# Designing a nanobody against archaeal ribosomal protein eL18

The target is the archaeal large ribosomal subunit protein eL18.

Target sequence: MTRRNDKSNPRLAELIRLLKQTSRENEVEIWSDIASRLEKSRKNYAEVNVSKINRYAQEGETLIVPGKVLGSGVVEAGVTVAALSFSDAAVSKITEAKGQCISIEQLLSQNPKGSRTRILR

Starting nanobody, numbered sequentially along the chain: ELQLVESGGGLVQAGGSLTVSCAASGFLFEYYVMGWSRQAPGKERELVAYIINPRHIYYEDTVKGRFTISRDNAKNTLYLQMNSLKPEDTAMYYCARDPDGVGGEPYWGQGTQVTVSG

Co-folded model of the target and the binder:
Amino acid sequence: MTRRNDKSNPRLAELIRLLKQTSRENEVEIWSDIASRLEKSRKNYAEVNVSKINRYAQEGETLIVPGKVLGSGVVEAGVTVAALSFSDAAVSKITEAKGQCISIEQLLSQNPKGSRTRILR
Amino acid sequence: ELQLVESGGGLVQAGGSLTVSCAASGFLFEYYVMGWSRQAPGKERELVAYIINPRHIYYEDTVKGRFTISRDNAKNTLYLQMNSLKPEDTAMYYCARDPDGVGGEPYWGQGTQVTVSG
């Protein structure tokens, strides 16, 4: 009885709902996969440094971090990264490398079919 | 260095309107979810609204249709336009960065008091 649906987290509730809806409407499994990850405890959310982003970046792909992007390390590839949040250092490094930082909500709106996306954790 | 400074609070009659604003500094404002929370005397702080971007906005049910949140990323400023104000809207209104803690630890300003009489 100590754990309840978190009503104080309307952003997560809405994002999870939108991900599931978009997954069904477009028949795309990546959105439901992300929704499942976000339904878990927040302590298990991804924390990914820009060095890992650099290691996994591929031309034309959008990397999705179901969590926070942190600024440790170097990124030299111009990559689009979607996440729940970014540190200031992460934003600076990604944009200096000619990449983009967007929210998962924005990615879902712009690319509901999930083309050329990949989860990075 | 991180600062959120609210302003524009005051006393207003029921049915009236008021806009509060928040000047932000010390961080890359446009890359954060921003929002407003409020705390009435003797009550817990509650989320009022958040904005990621103009297409992704949330309003708590009791303010929906009456309140409008917006942000000006060029000026690092967050706004809350409050219309059709009711006495139950009386509270200290706090500008918040990451108001629900999803993207990191929330940070609140000092607040601006809104008092709705009548």

All structures and binding effects here are model predictions, so experiments might show something different.

## Mutant 1

The triple mutation p.Asn53Asp/p.Asp100Leu/p.Gly104Ala is predicted to stabilize the complex relative to the starting design. In the binder's CDR3, Asp100 lies against target Asn9, with a backbone hydrogen bond to target Arg42. Leu100 instead covers target Asn9, Pro10 and Arg11, plausibly burying more nonpolar surface. Binder Ala104, like the glycine, only grazes the target.

In CDR2, Asp53 turns a faint contact into a hydrogen bond with target Gln106, and binder Arg97 gains a salt bridge to target Asp88. The credit cannot be divided here, and all three mutations carry forward as the reference, the best design so far.

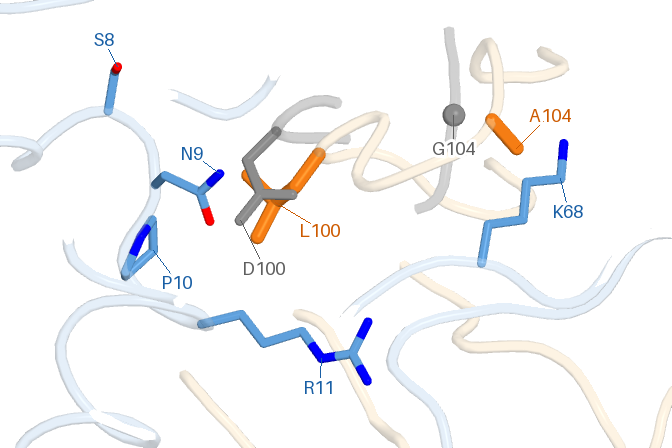
Binder p.Asp100Leu/p.Gly104Ala near target Asn9, Pro10, Arg11 and Lys68, with old side chains gray, new ones orange and target residues blue. In every panel, a dashed line is a polar contact in that particular model; the discussion ignores those that don't recur across predictions.

## Mutant 2

Predicted affinity is higher with p.Tyr32Phe/p.Gly101Ser. In CDR1, Tyr32 hydrogen-bonds to target Asp88, whereas Phe32 rests against both Asp88 and Val91 of the target, suggesting that this site suits a nonpolar ring. Binder Gly101 brushes target Arg42, and Ser101 makes no lasting contact. Both mutations join the reference, their effects unseparated.

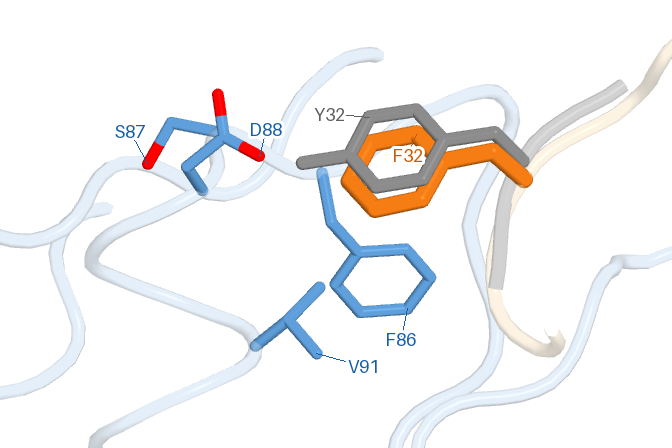
Binder p.Tyr32Phe beside target Asp88 and Val91.

## Mutant 3

The calculation disfavors p.Phe32Tyr/p.Ile52Leu/p.Ser101Gly, which undoes the last step and also alters CDR2. Binder Tyr32 regains a hydrogen bond to target Asp88, but the salt bridge from binder Arg97 disappears. Leu52 keeps target Glu105 and reaches target Arg11, giving up the isoleucine's contacts with target Ser103 and Gln106. Either loss could contribute.

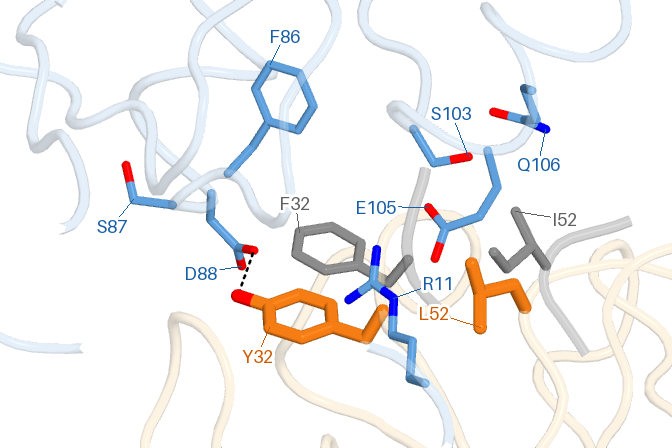
Binder p.Phe32Tyr/p.Ile52Leu with target Arg11, Asp88, Ser103, Glu105 and Gln106.

## Mutant 4

On its own, p.Tyr50Ile is expected to reduce affinity. This CDR2 tyrosine lies against target Arg11. Isoleucine touches target Pro10 as well, but the pose shifts: binder Leu100 loses that proline, and binder Val102 loses its backbone hydrogen bond to target Ser85. New contacts elsewhere apparently do not compensate.

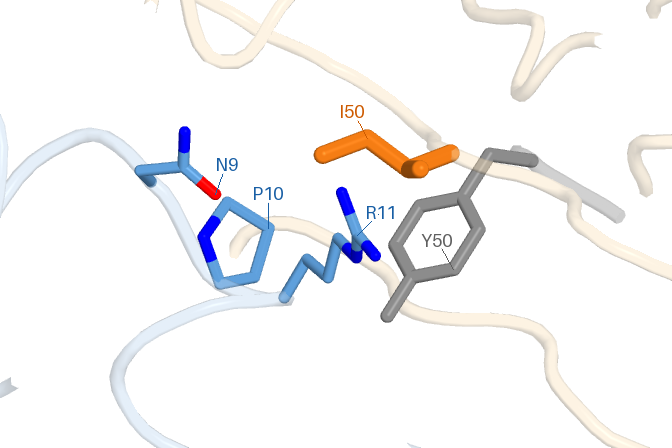
Binder p.Tyr50Ile near target Asn9, Pro10 and Arg11.

## Mutant 5

With p.Val33Glu/p.Ala104Trp, predicted affinity is essentially unchanged. In CDR1, Glu33 forms a salt bridge with target Arg11, which valine hardly reaches. In CDR3, Trp104 spreads over target Lys68, Leu70, Ser85 and Ser87, far beyond the alanine, while binder Val102 loses its backbone bond to target Ser85. The added contacts bring no net benefit, and the reference stays.

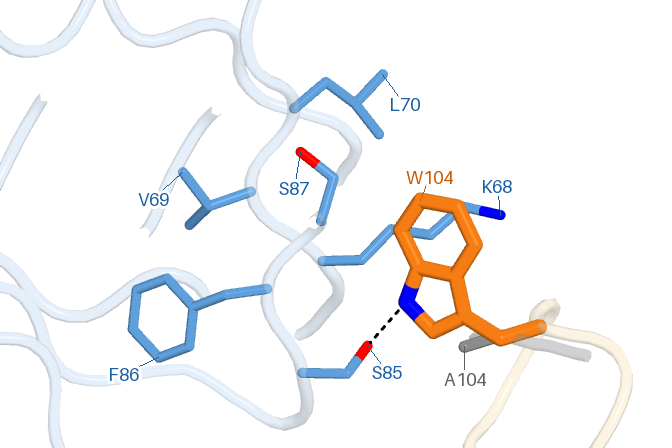
Binder p.Ala104Trp with target Lys68, Leu70, Ser85 and Ser87.

## Mutant 6

Alone, p.Val33Glu is expected to enhance affinity. Glu33 replaces a marginal contact with packing and a salt bridge to target Arg11, so charge pairing is the likely cause. Binder Ile52 and Ser101 also engage that arginine, and the backbone bond to target Ser85 survives. By comparison, Trp104 appears to cancel this benefit in mutant 5. Glu33 enters the reference.

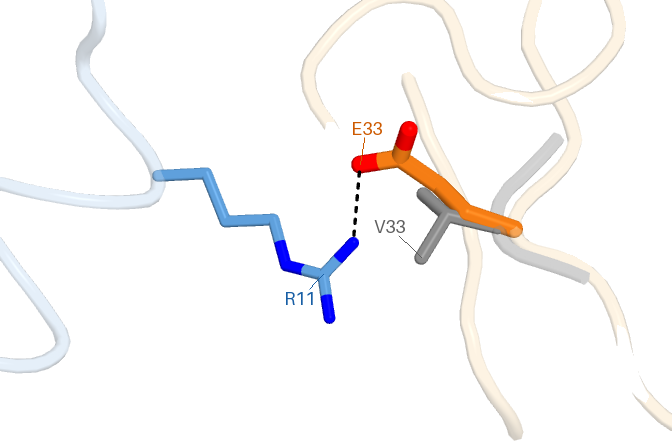
Binder p.Val33Glu beside target Arg11.

## Mutant 7

The pair p.Ile52Asp/p.Ala104Arg is predicted to destabilize the complex severely. No reliable pose emerges, so the new contacts are unknown. Binder Ile52 normally sits among target Arg11, Ser103, Glu105 and Gln106, where aspartate might lose packing and repel the glutamate. Binder Arg104 might likewise repel target Lys68.

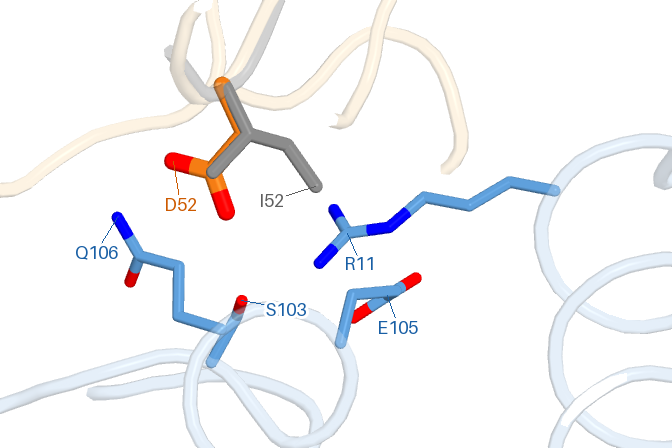
Binder p.Ile52Asp, overlaid on the reference pose, among target Arg11, Ser103, Glu105 and Gln106.

## Mutant 8

Predicted affinity is far lower for p.Tyr31Leu/p.Leu100Ile, and the binder cannot be placed with confidence. In the reference, CDR1 Tyr31 covers target Val91, Thr95 and Cys101, while binder Leu100 fits along target Asn9 to Arg11. Both replacements are hydrophobic, so shape probably matters at one or both sites.

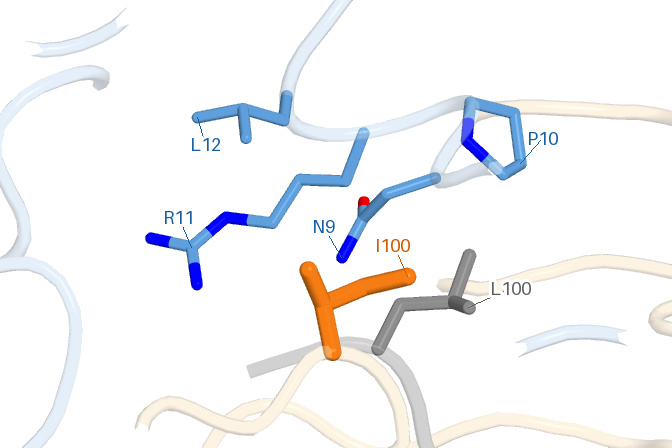
Binder p.Leu100Ile near target Asn9, Pro10, Arg11 and Leu12.

## Mutant 9

The calculation strongly disfavors p.Phe32His/p.Ile52Gln/p.Val102Gln and yields no dependable pose. Three nonpolar binder side chains become polar at once. Among them, Val102 normally nestles against target Leu12, Tyr45 and Leu84, a hydrophobic patch that probably suits an amide poorly, though no single mutation can be blamed.

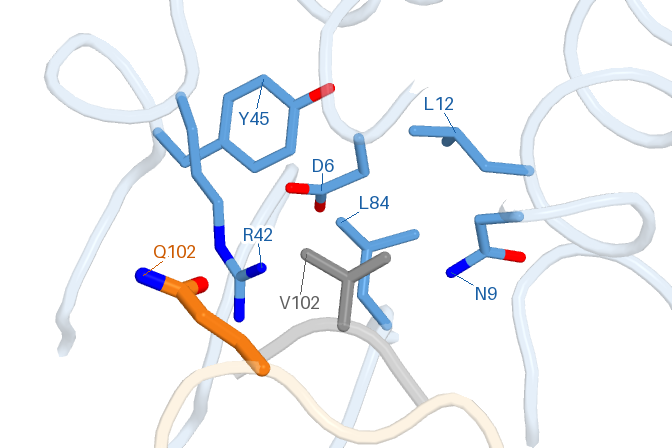
Binder p.Val102Gln, overlaid on the reference pose, near target Leu12, Tyr45 and Leu84.

## Mutant 10

A binder carrying p.Leu28Gln/p.Ile52Ser/p.Leu100Asp is predicted to bind much worse. Its placement is uncertain, but each CDR loses a nonpolar side chain used for packing, including CDR1 Leu28, which meets target Val91 in the reference. The cost may be cumulative.

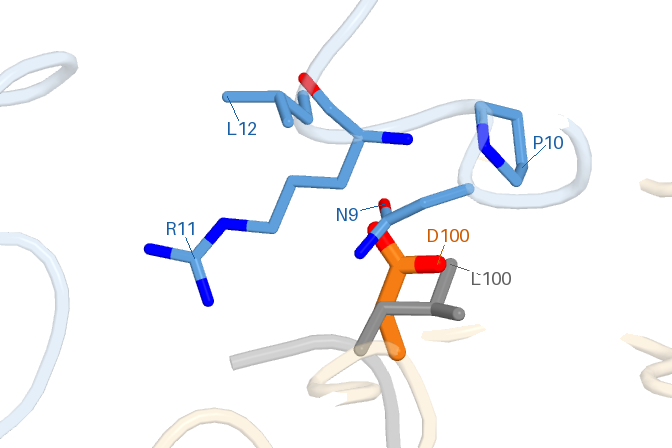
Binder p.Leu100Asp, overlaid on the reference pose, beside target Asn9 to Leu12.

## Mutant 11

The mutation p.Arg55Gly leaves predicted affinity about the same. In CDR2, Arg55 only skims target Ser109, and glycine has no persistent contact, so this side chain seems to contribute little. The reference keeps arginine.

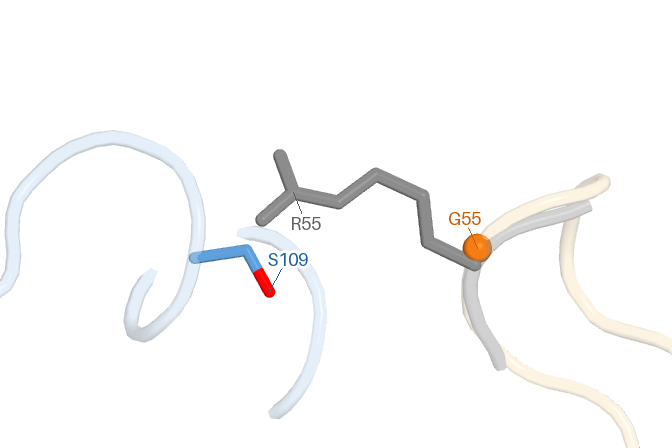
Binder p.Arg55Gly near target Ser109.

## Mutant 12

Together, p.Leu28Pro/p.Leu100Asp are expected to reduce affinity sharply. Without a trustworthy pose, contacts cannot explain the result. Proline might distort CDR1 near target Val91, while aspartate would offer less nonpolar surface to target Pro10.

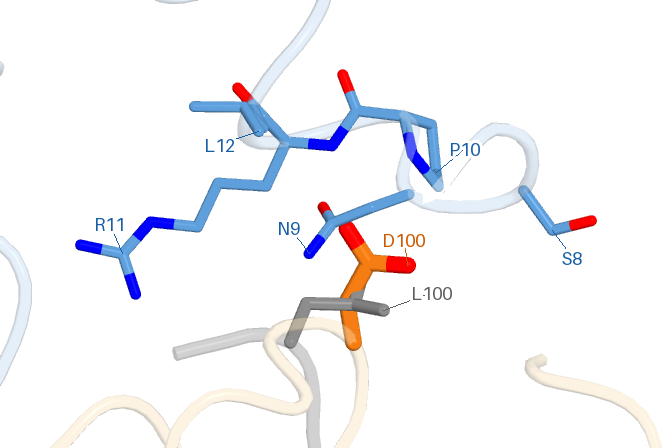
Binder p.Leu100Asp, overlaid on the reference pose, alongside target Ser8 to Leu12.

## Mutant 13

The p.Tyr50Phe mutant is predicted to bind worse. The ring still meets target Arg11, but binder Ile52 and Ser101 lose their contacts with that arginine, and binder Val102 loses target Leu12. The tyrosine hydroxyl may help organize this region, although it shows no hydrogen bond to the target.

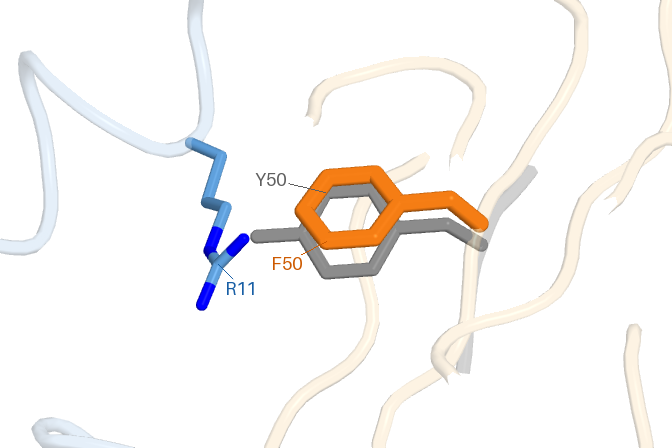
Binder p.Tyr50Phe beside target Arg11.

## Mutant 14

Predicted affinity is much lower with p.Glu33Gln/p.Tyr58Glu/p.Arg97Lys. Binder Gln33 still touches target Arg11 but cannot form the salt bridge. In CDR2, Tyr58 rests on target Pro10, whereas Glu58 sits near the like-charged target Glu14. Binder Lys97 preserves the bridge to target Asp88. Lost attraction and added repulsion are therefore plausible causes, though neither is isolated.

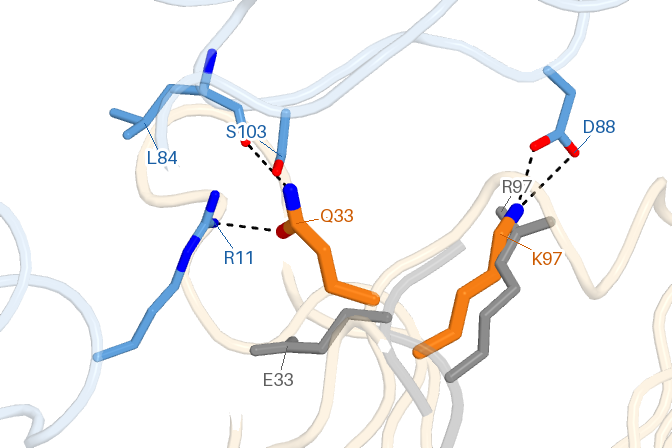
Binder p.Glu33Gln/p.Arg97Lys with target Arg11 and Asp88.

## Mutant 15

By itself, p.Leu100Asp is predicted to destabilize the complex. Aspartate keeps the backbone hydrogen bond to target Asn9 and adds a bond to the backbone of target Arg11, but no longer covers target Pro10. Binder Ser101, Val102 and Gly103 all lose hydrogen bonds, suggesting that leucine helps seat the loop. The penalty is smaller than in mutants 10 and 12, so their other mutations probably add to it.

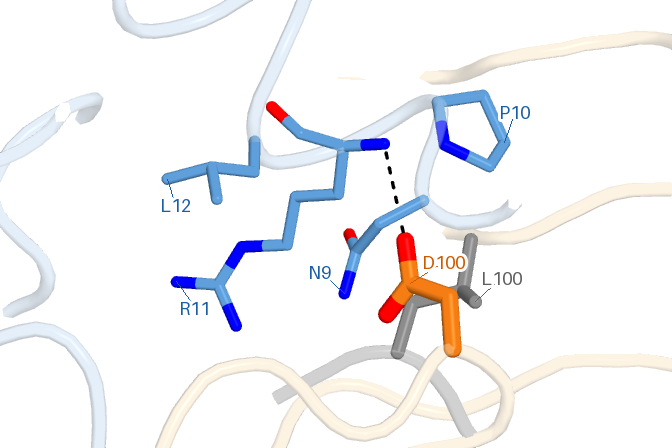
Binder p.Leu100Asp with target Asn9, Pro10, Arg11 and Leu12.

## Mutant 16

The combination p.Phe32Thr/p.Asp53Arg is heavily disfavored by the calculation, which settles on no convincing pose. Threonine removes the ring that lies on target Asp88 and Val91, and arginine replaces the short, acidic partner of target Gln106. Either could be responsible.

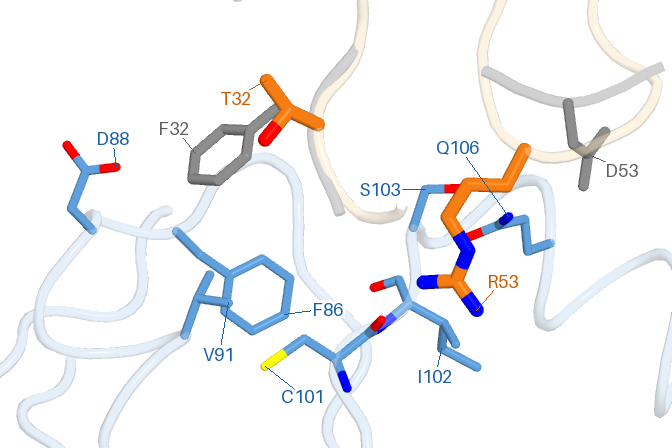
Binder p.Phe32Thr/p.Asp53Arg, overlaid on the reference pose, near target Asp88, Val91 and Gln106.

## Mutant 17

For p.Phe32Lys, predicted affinity is lower. Lysine forms a salt bridge with target Asp88 and a hydrogen bond to the backbone of target Phe86, but gives up the ring's packing, including that on target Val91. The new polar bonds may not repay this loss and the cost of stripping water from a charge.

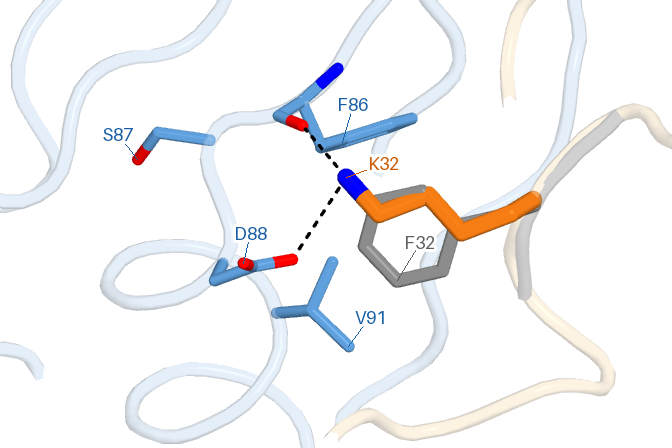
Binder p.Phe32Lys beside target Phe86, Asp88 and Val91.

## Mutant 18

The mutation p.Ile52Val is expected to reduce affinity. One carbon shorter, valine keeps target Arg11 but loses target Ser103, Glu105 and Gln106. Binder His56 also loses contact with that glutamine. Isoleucine seems to have the reach needed to span this site.

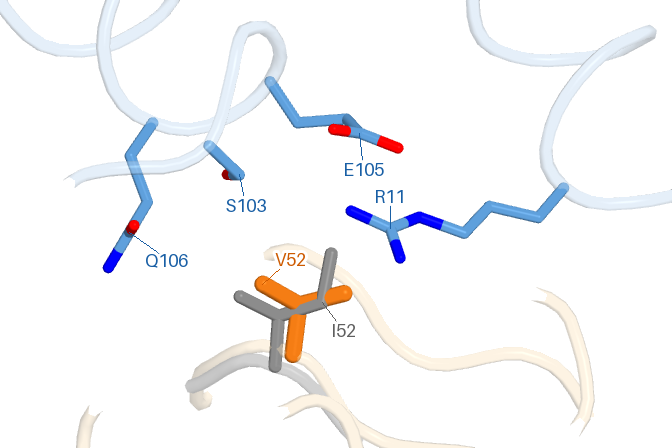
Binder p.Ile52Val among target Arg11, Ser103, Glu105 and Gln106.

## What the target wants from a binder

The best design overall is mutant 6, which carries p.Tyr32Phe/p.Val33Glu/p.Asn53Asp/p.Asp100Leu/p.Gly101Ser/p.Gly104Ala. It has a confidently modelled interface and is predicted to bind far better than the starting nanobody.

Final sequence: ELQLVESGGGLVQAGGSLTVSCAASGFLFEYFEMGWSRQAPGKERELVAYIIDPRHIYYEDTVKGRFTISRDNAKNTLYLQMNSLKPEDTAMYYCARDPLSVGAEPYWGQGTQVTVSG

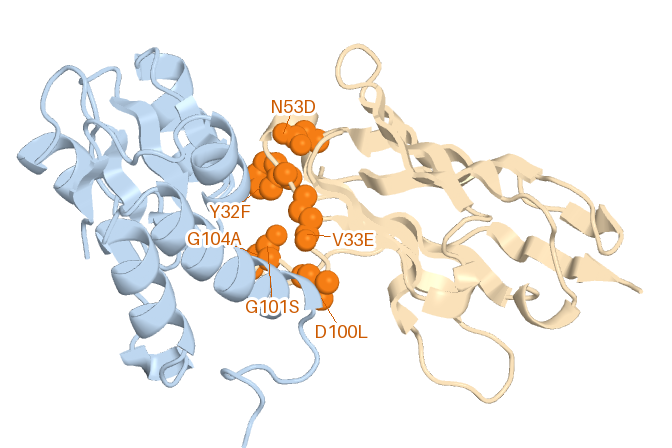
The final complex, with the target pale blue, the binder pale orange and side chains that differ from the start as orange spheres.

The predictions favor a binder that surrounds target Arg11 with an acidic side chain at position 33, tyrosine at 50, isoleucine at 52 and leucine at 100. Single mutations support each choice. At target Asp88 and Val91, they favor phenylalanine at binder position 32, accompanied by packing from binder Leu28 and Tyr31 and a salt bridge from binder Arg97.

Other features are less directly tested. Binder Val102 fills the hydrophobic patch at target Leu12, Tyr45 and Leu84, and the CDR3 backbone bonds to target Asn9, Lys68 and Ser85. Binder Asp53 and His56 supply hydrogen bonds along the target helix from Glu105 to Ser109.

The predictions argue against shrinking the main packing residues or giving them a charge, even when new polar bonds form, and probably against placing acids near target Glu14 or Glu105. Extra bulk at binder position 104 shows no benefit, and position 55 appears to matter little.